Scientist: The target is a gamma-butyrobetaine hydroxylase-like N-terminal domain-containing protein from the Terrabacteria group, possibly one domain of it: MEVTWEDGARSTYSGEQLRWACPCAECRGEAGIPGRLARVKTLNDAEVRIRDVTLVGQYALQIAFESGHATGIYTFSFLRHLV

The starting antibody Fv has heavy (HC) and light (LC) chains, each numbered sequentially: VH: EVKLEESGGGLVQPGGSMKLSCAASGFDYEVPYMDWVRQSPEKGLEWVAEIFKSRKVIAIHYAESVKGRFTVSRDDSKSSVYLQMNSLRAEDTGIYYCSGNNFSYWGQGTLVTVSA VL: QVVLTQSPGIMSASPGEKVTITCSASSSVLKMYWFQQKPGTSPKLWIYSTSKLVSGVPARFRGSGSGTSYSLTISRMEAEDAATYYCQQRLFYPRTFGGGTKLEIK

The predicted pose of the binder on its target:
């Protein structure tokens, strides 16, 4: 996935990078509950293959993976600061 | 039992520097989000910085009021998070909290006073 | 940045009264989080993901809302509920908190 920002900068994201960085409550954990990926060491091909990318309002992308995981809402600020 | 403990606060003059530490224990899993939040009577609770890490993926964000002056870092081998604060100002005065697991755990806080 | 406005700033309630604290966001935030803080202690996450209670939080607490309007409700006030309550959004950077609502027991 490639994003060109308003200042002309470009960012490239692999499906694996985006899956590990998934910001959804299930993946990140909260309220004393570990995230789904907290104890996972590897991801299979379906879990890292992007199926679809959908614009959410004017502030984020929803990214769906071939595994069926689609609950991640990636704000542009979050994406801009990923390394 | 999860425990976060801040240290390194104290009195410092404007323009000075200070480094805060947060020691984490009791996590038997990866914690992607670690945050610094400060509290003062004038501004209430104010988010300061966040370091996100999941495997090798890292994202760091700062409040605009501290950007360029503060640096957050983490050392997973020491289970610690740090906040390097430079060019300190009076408005940076407050209690600084370390928070983990998306604001689910908080330390006791460490007082930072910036006064001439 | 997203500004969170809590109402009321201060209120008192007798034991057994229903209490409602509101949090209004300057733009839509999808989910709201609530913290309880007592004097001399750090904030505690109290309600997460708008309506889910943190383990150990009494069932008399309820969170609700969507879009820009959220609330925390205590069905029957108890003395131990006296504290300051903060709302928080964490969809956008910077993460922002409301100004707090100080809840006192009569």
């Amino acid at each position: 996935m490639e994003v060109t920002w308003e200042d002309g900068a470009r960012s490239t994201y692999s499906g694996e990078q985006l899956r590990w960085a998934c910001p959804c409550a299930e993946c990140r954990g909260e309220a004393g509950i570990p995230g789904r990926l907290a104890r996972v060491k590897t991801l299979n091909d379906a879990e890292v293959r992007i199926r679809d990318v959908t614009l959410v309002g004017q502030y984020a992308l929803q990214i769906a993976f071939e595994s069926g995981h689609a609950t991640g809402i990636y704000t542009f600020s979050f994406l801009r600061h990923l390394v | 039992e999860v425990k976060l403990e801040e240290s390194g606060g104290g009195l410092v003059q404007p323009g000075g520097s200070m480094k805060l530490s947060c020691a984490a224990s009791g996590f038997d899993y990866e914690v992607p989000y670690m945050d610094w939040v400060r509290q003062s009577p004038e501004k209430g609770l104010e988010w300061v910085a966040e370091i996100f890490k999941s495997r090798k993926v890292i994202a760091i964000h700062y409040a605009e009021s501290v950007k360029g002056r503060f640096t957050v870092s983490r050392d997973d081998s020491k289970s610690s998070v740090y906040l390097q604060m430079n060019s300190l100002r009076a408005e940076d005065t407050g209690i600084y909290y370390c928070s983990g697991n998306n604001f689910s755990y908080w330390g006791q806080g460490t007082l930072v006073t910036v006064s001439a | 940045q997203v500004v969170l406005t809590q109402s009321p700033g201060i209120m008192s309630a007798s034991p057994g009264e229903k209490v409602t604290i509101t949090c209004s966001a300057s733009s839509s935030v999808l989910k709201m989080y609530w913290f309880q803080q007592k004097p001399g202690t750090s904030p505690k996450l109290w309600i997460y993901s708008t309506s889910k209670l943190v383990s150990g939080v009494p069932a008399r607490f309820r969170g609700s809302g969507s879009g820009t309007s959220y609330s925390l409700t205590i069905s029957r006030m108890e003395a131990e509920d006296a504290a300051t309550y903060y709302c928080q959004q964490r969809l956008f950077y910077p993460r922002t908190f409301g100004g707090g609502t100080k809840l006192e027991i009569k």

Colleague: Every structure here, and every gain, loss or tie, is computed rather than measured.

Scientist: The first step is HC Arg55Lys + Ile58Gly + Asn101Gln. On the target, the old residues respectively contact Trp20 and Lys41, the Val83 backbone, and Glu30 and Gly32. What is the expected affinity change?

Colleague: An increase, making this the current lead. HC Gln101 adds target Gly29 and a hydrogen bond to the Ile33 backbone. HC Lys55 keeps only Trp20, while HC Gly58 retains the backbone bond. Glutamine's longer reach may help, but no substitution is isolated.

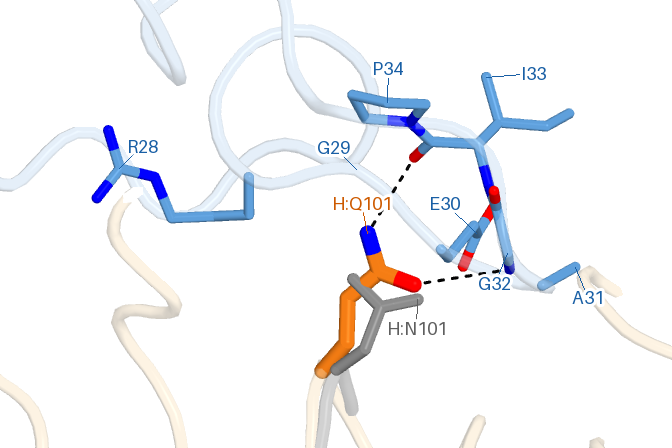
HC Asn101Gln beside target Arg28 through Pro34, with the old side chain gray, the new orange and the target blue. Only one of the repeated predictions is pictured each time, with dashes for its possible hydrogen bonds; the text counts only contacts that most of the models share.

Scientist: HC Tyr29 rests against target Pro34, Ala38 and Arg39. Would HC Tyr29Arg impair recognition?

Colleague: Yes, the predicted loss is large. Arginine gives up target Pro34 and approaches Lys41, probably trading useful ring packing for charge repulsion.

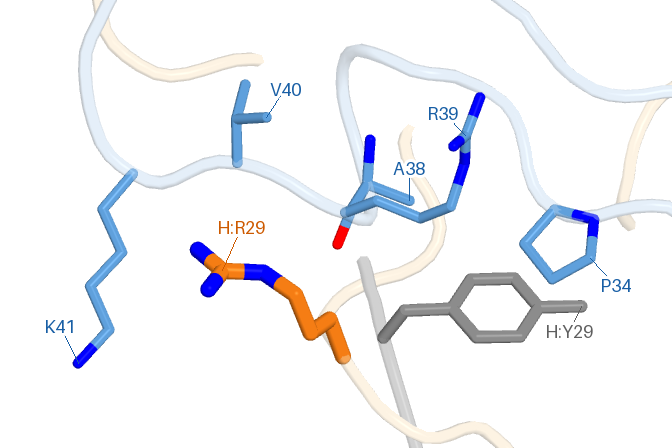
HC Tyr29Arg with target Pro34, Ala38, Arg39 and Lys41.

Scientist: HC Ser104 hydrogen-bonds to the target's Ala31 backbone, and LC Leu91 touches target Tyr59 and Thr75. How does HC Ser104Asp + LC Leu91Arg compare with the current lead?

Colleague: It is predicted to fall far short, and no reliable binding arrangement emerges. Burying either new charge could be costly, but there are no contacts to judge by.

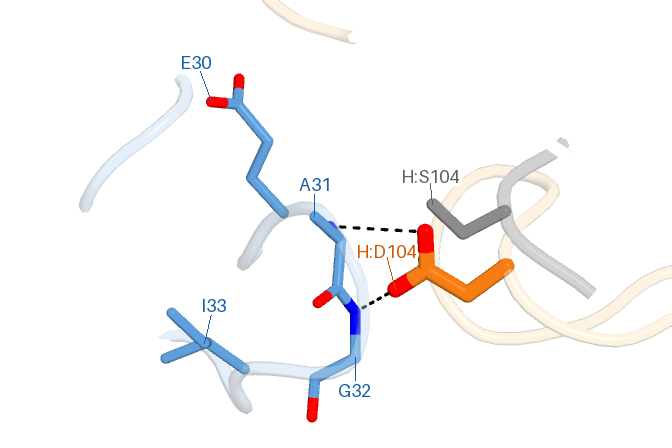
HC Ser104Asp with target Glu30 through Ile33.

Scientist: HC Asn102 only grazes target Arg28 and Gly29. What would you anticipate from HC Asn102Thr?

Colleague: A predicted improvement, so it is carried forward. Threonine packs against target Arg28 and hydrogen-bonds to the Gly29 backbone, although other HC residues lose Arg28. A compact, branched side chain with a hydroxyl seems to suit this loop.

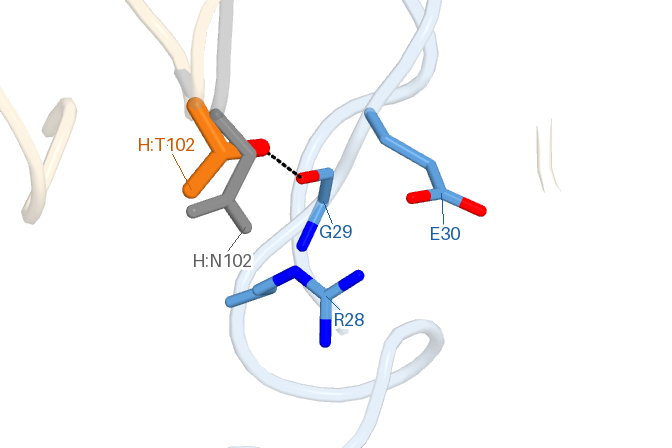
HC Asn102Thr with target Arg28, Gly29 and Glu30.

Scientist: Next is HC Tyr29Phe + LC Tyr33Leu + LC Arg90Phe. The HC tyrosine covers target Pro34, Ala38 and Arg39. The LC tyrosine hydrogen-bonds to target Arg28 and Glu30, while the arginine sits near Arg28 and pairs with Glu30. How should affinity change?

Colleague: A decrease is expected. HC Phe29 loses target Arg39, LC Leu33 makes no lasting contact, and LC Phe90 touches only Arg28. Stripping out polar groups probably hurts, though the blame cannot be divided.

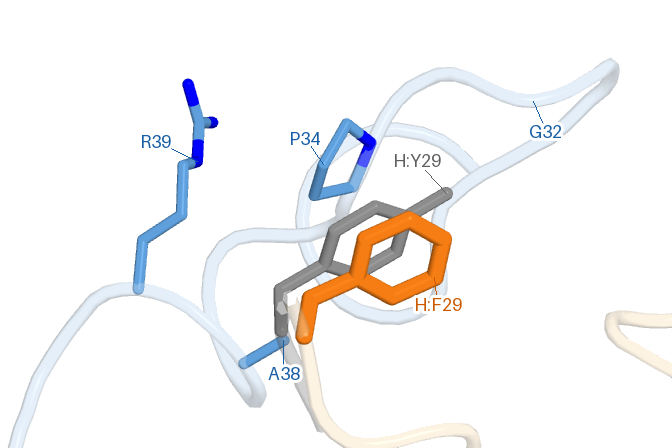
HC Tyr29Phe with target Pro34, Ala38 and Arg39.

Scientist: LC Tyr48 lies against target Glu30 and Ala31. Would LC Tyr48Phe impair recognition?

Colleague: No, predicted recognition stays about steady, and the current lead stands. Phenylalanine keeps both contacts, suggesting that the hydroxyl contributes little.

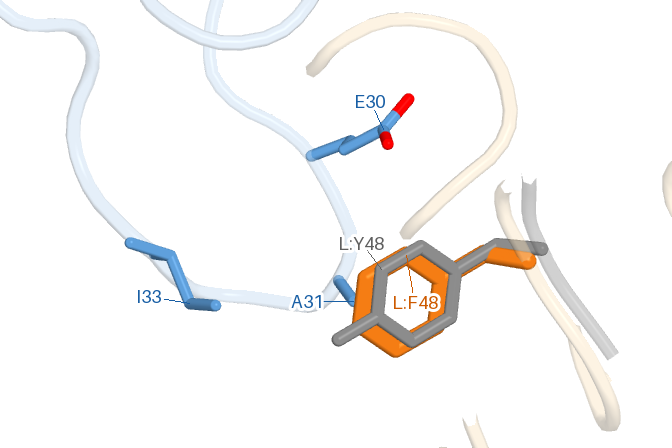
LC Tyr48Phe with target Glu30, Ala31 and Ile33.

Scientist: HC Tyr33 leans on target Arg28. How do you rate HC Tyr33Arg against the current lead?

Colleague: It is predicted to underperform. The new arginine leaves target Arg28 and merely brushes Pro23. An aromatic ring is plausibly a better neighbor for Arg28 than another positive charge.

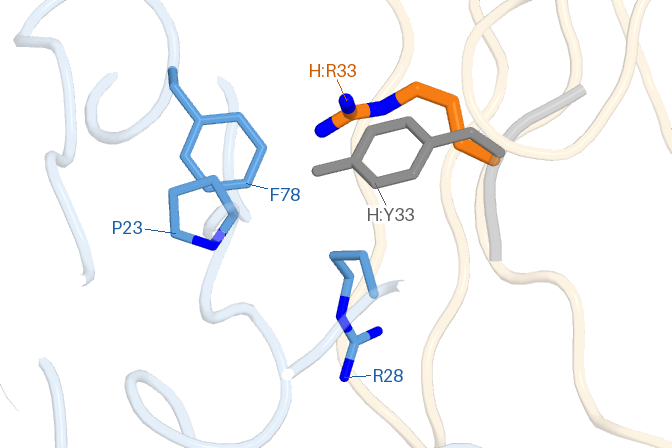
HC Tyr33Arg with target Pro23, Arg28 and Phe78.

Scientist: What would you anticipate from HC Tyr29Glu + Pro32Lys + Tyr33Lys? HC Tyr29 covers target Pro34, Ala38 and Arg39, while HC Pro32 skims target Arg28 and HC Tyr33 presses against it.

Colleague: A steep predicted decline, with no dependable model of the complex. Replacing two packing rings with charged side chains is a possible cause.

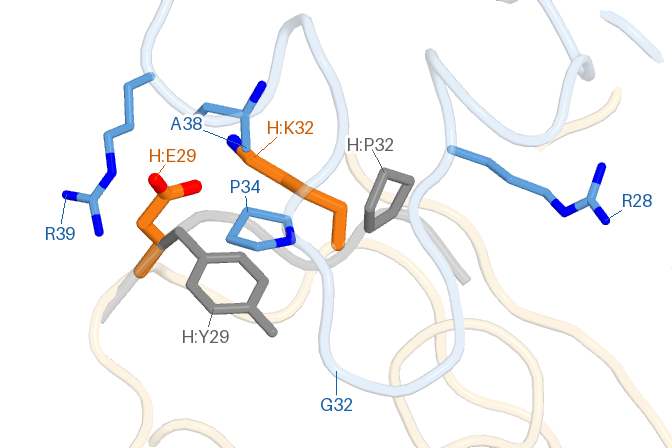
HC Tyr29Glu + Pro32Lys, laid onto the earlier design's pose, with target Arg28, Pro34 and Arg39.

Scientist: HC Lys55 touches target Trp20 and hydrogen-bonds to the Val40 backbone. What affinity change is expected for HC Lys55Ile?

Colleague: None to speak of, so lysine stays. Isoleucine loses the bond but lies against target Trp20 and Lys41, and HC Lys56 gains a salt bridge to target Glu16. These changes may cancel out.

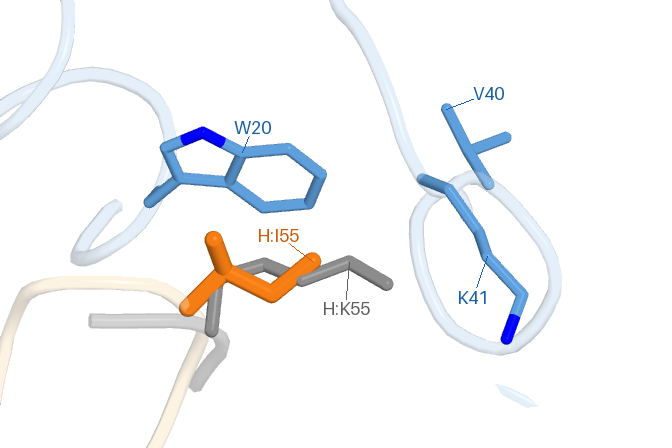
HC Lys55Ile with target Trp20, Val40 and Lys41.

Scientist: LC Arg90 forms a salt bridge with target Glu30, close to target Arg28. Would LC Arg90Gln impair recognition?

Colleague: No, recognition is predicted to improve, and this becomes the current lead. Glutamine packs against and hydrogen-bonds to target Arg28, while LC Ser49 picks up Glu30. A neutral amide probably eases repulsion, although LC Arg95 now sits near Arg28. The earlier phenylalanine also removed the charge, but offered no hydrogen bond and came with other substitutions.

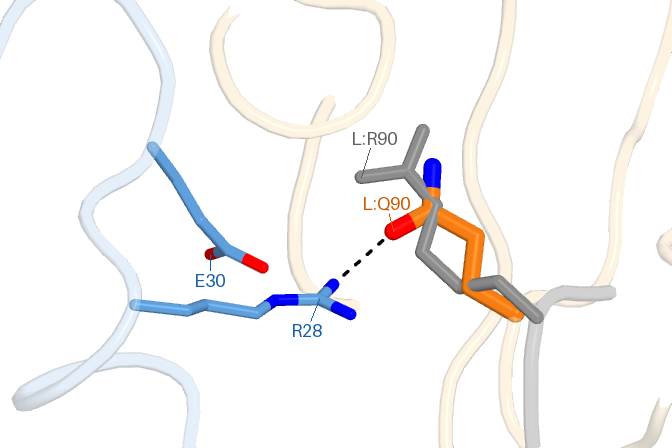
LC Arg90Gln with target Arg28 and Glu30.

Scientist: HC Tyr29 still contacts target Pro34, Ala38 and Arg39. How does HC Tyr29Arg compare in this background?

Colleague: It is predicted to trail far behind. Target Pro34 is lost again, and so is the salt bridge from HC Asp28 to target Arg39. No repulsion from Lys41 appears this time, which points to the missing ring as the shared problem.

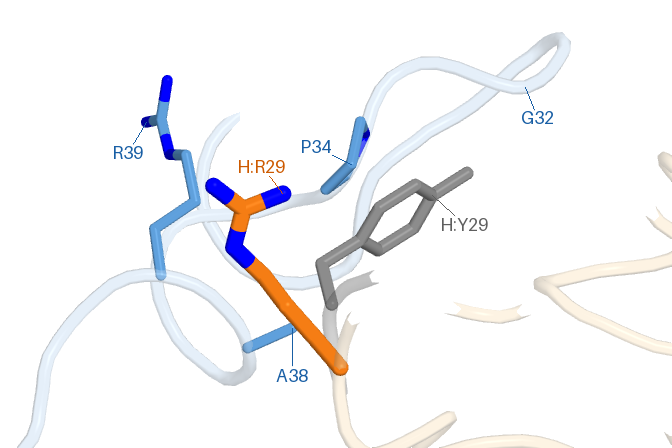
HC Tyr29Arg with target Gly32, Pro34, Ala38 and Arg39.

Scientist: Consider HC Phe52Leu + Gly58Leu + Thr102Val. On the target, the old residues respectively meet Ala21, Phe78 and Leu82; the Val83 backbone; and Arg28 and Gly29. What would you anticipate?

Colleague: A decline in predicted binding. HC Leu58 adds packing against target Val83, but HC Leu52 keeps only Phe78, and HC Val102 loses the hydrogen bond to Gly29. Either the lost ring or the lost hydroxyl could matter.

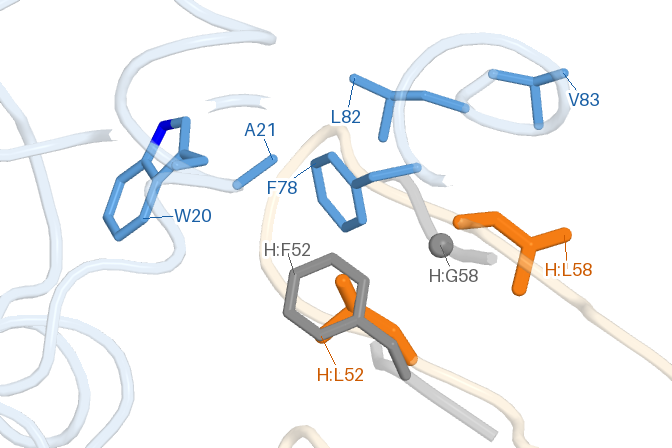
HC Phe52Leu + Gly58Leu with target Ala21, Phe78, Leu82 and Val83.

Scientist: HC Asp28 pairs with target Arg39, and HC Tyr105 rests on target Gly32. What is the expected affinity change for HC Asp28Glu + Tyr105Leu?

Colleague: A large decrease. Neither replacement holds a contact, and HC Tyr29 and HC Gln101 lose some packing. Keeping charge or hydrophobicity is apparently not enough when shape changes, though either substitution could dominate.

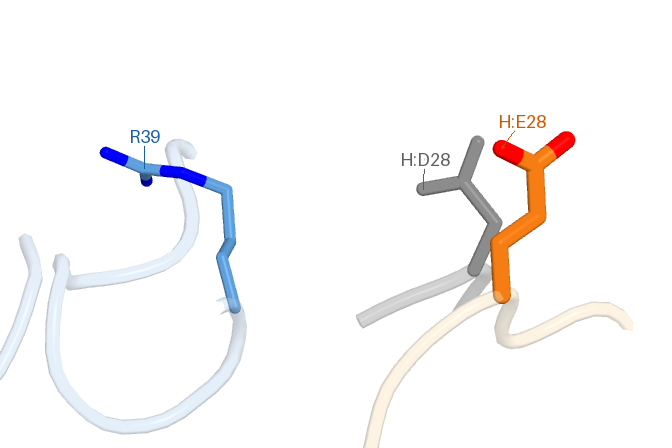
HC Asp28Glu with target Arg39.

Scientist: HC Tyr29Thr replaces the ring lying on target Pro34, Ala38 and Arg39. Would that impair recognition?

Colleague: Yes, according to the prediction. Threonine keeps target Pro34 and Ala38, but both it and HC Asp28 lose Arg39. It seems too short to span the patch.

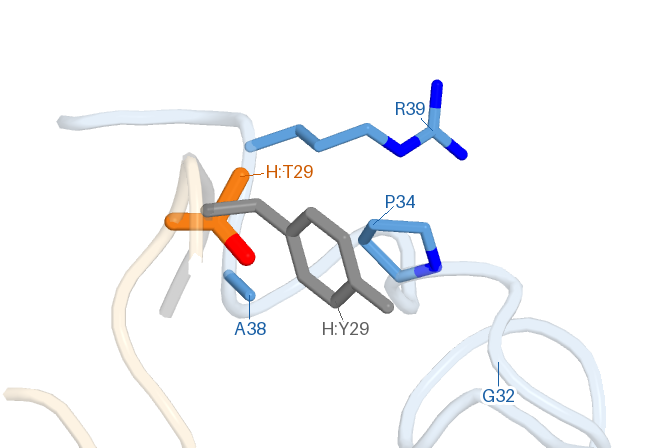
HC Tyr29Thr with target Pro34, Ala38 and Arg39.

Scientist: HC Val57 touches target Gln17, Trp20 and Ala21, and HC Gly58 bonds to the target's Val83 backbone. How does HC Val57Leu + Gly58Ile compare?

Colleague: It is predicted to outperform the current lead, and replaces it. HC Leu57 keeps target Gln17 and shifts to Leu82 and Val83, while the restored HC Ile58 retains the backbone bond. HC Lys56 pairs with target Glu16, though some hydrogen bonds elsewhere disappear. Better hydrophobic coverage or a stiffer loop without glycine could explain the gain.

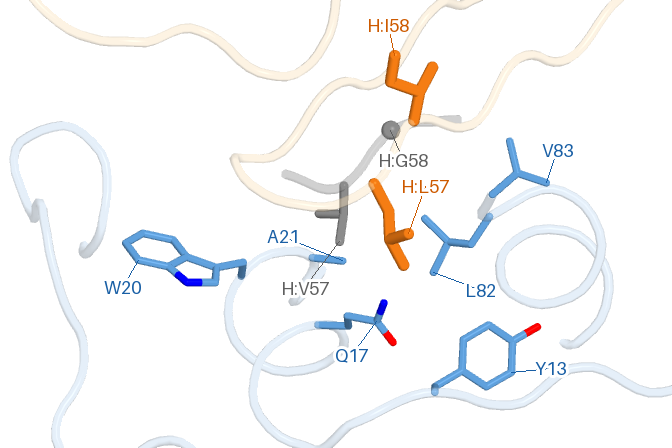
HC Val57Leu + Gly58Ile with target Gln17, Trp20, Ala21, Leu82 and Val83.

Scientist: HC Ser104 hydrogen-bonds to the target's Ala31 backbone. What would you anticipate from HC Ser104Gln?

Colleague: A sharp predicted decline. Glutamine keeps that bond and adds packing, but HC Gln101 loses target Gly29, Glu30 and its bond to Gly32. The extra bulk probably disturbs the fit of the surrounding loop.

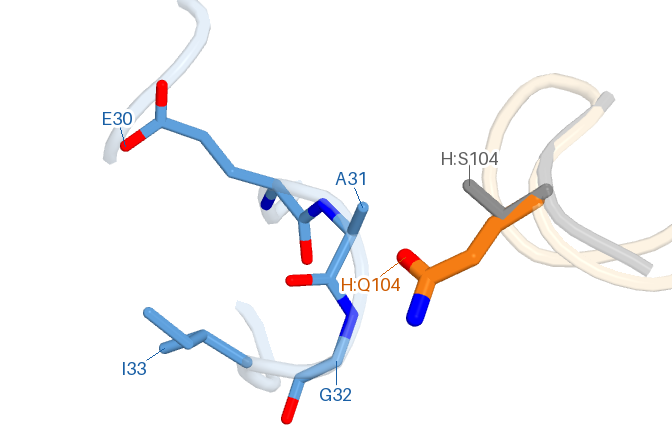
HC Ser104Gln with target Glu30 through Ile33.

Scientist: Take HC Lys55Arg + Leu57Val + Gln101Asn. On the target, the old residues respectively contact Trp20 and Lys41; Gln17, Leu82 and Val83; and Gly29, Glu30, Gly32 and Ile33. What affinity change is expected?

Colleague: A decrease. HC Arg55 keeps target Trp20 and bonds to the Val40 backbone, but HC Val57 retains only Gln17, and HC Asn101 only Gly32. Shorter reach at those two positions is a plausible cause, though neither is isolated.

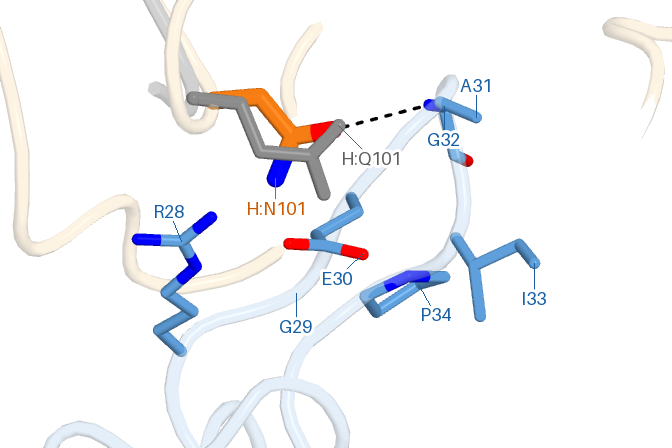
HC Gln101Asn with target Arg28 through Pro34.

Scientist: Which design is best overall?

Colleague: The one carrying HC Arg55Lys + Val57Leu + Asn101Gln + Asn102Thr and LC Arg90Gln, predicted to be far better than the start: VH: EVKLEESGGGLVQPGGSMKLSCAASGFDYEVPYMDWVRQSPEKGLEWVAEIFKSKKLIAIHYAESVKGRFTVSRDDSKSSVYLQMNSLRAEDTGIYYCSGQTFSYWGQGTLVTVSA VL: QVVLTQSPGIMSASPGEKVTITCSASSSVLKMYWFQQKPGTSPKLWIYSTSKLVSGVPARFRGSGSGTSYSLTISRMEAEDAATYYCQQQLFYPRTFGGGTKLEIK

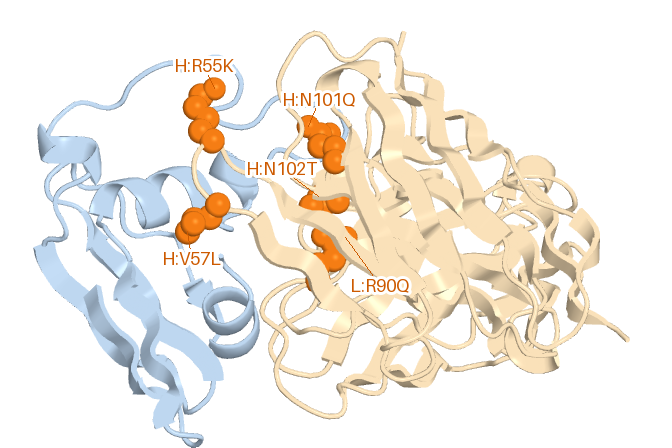
The final complex, with the target pale blue, the binder pale orange and side chains that differ from the start as orange spheres.

Scientist: What does this target want from a binder?

Colleague: The predictions favor neutral, polar partners for the target loop from Arg28 to Ile33. HC Thr102 and LC Gln90 have the clearest support, HC Ser104 seems best kept small, and HC Gln101 is supported only in combination. They also favor rings: HC Tyr29 across target Pro34, Ala38 and Arg39, and HC Tyr33 against target Arg28.

Combined substitutions suggest keeping large hydrophobic residues, HC Phe52 and HC Leu57, near target Leu82, along with the salt bridge from HC Asp28 and the hydrogen bonds from LC Tyr33. There is some freedom at LC position 48, which tolerates phenylalanine, and HC position 55, which tolerates isoleucine.

The predictions argue against positive charge beside target Arg28, against giving up the packing rings, and against bulk that gains one contact while dislodging its neighbors.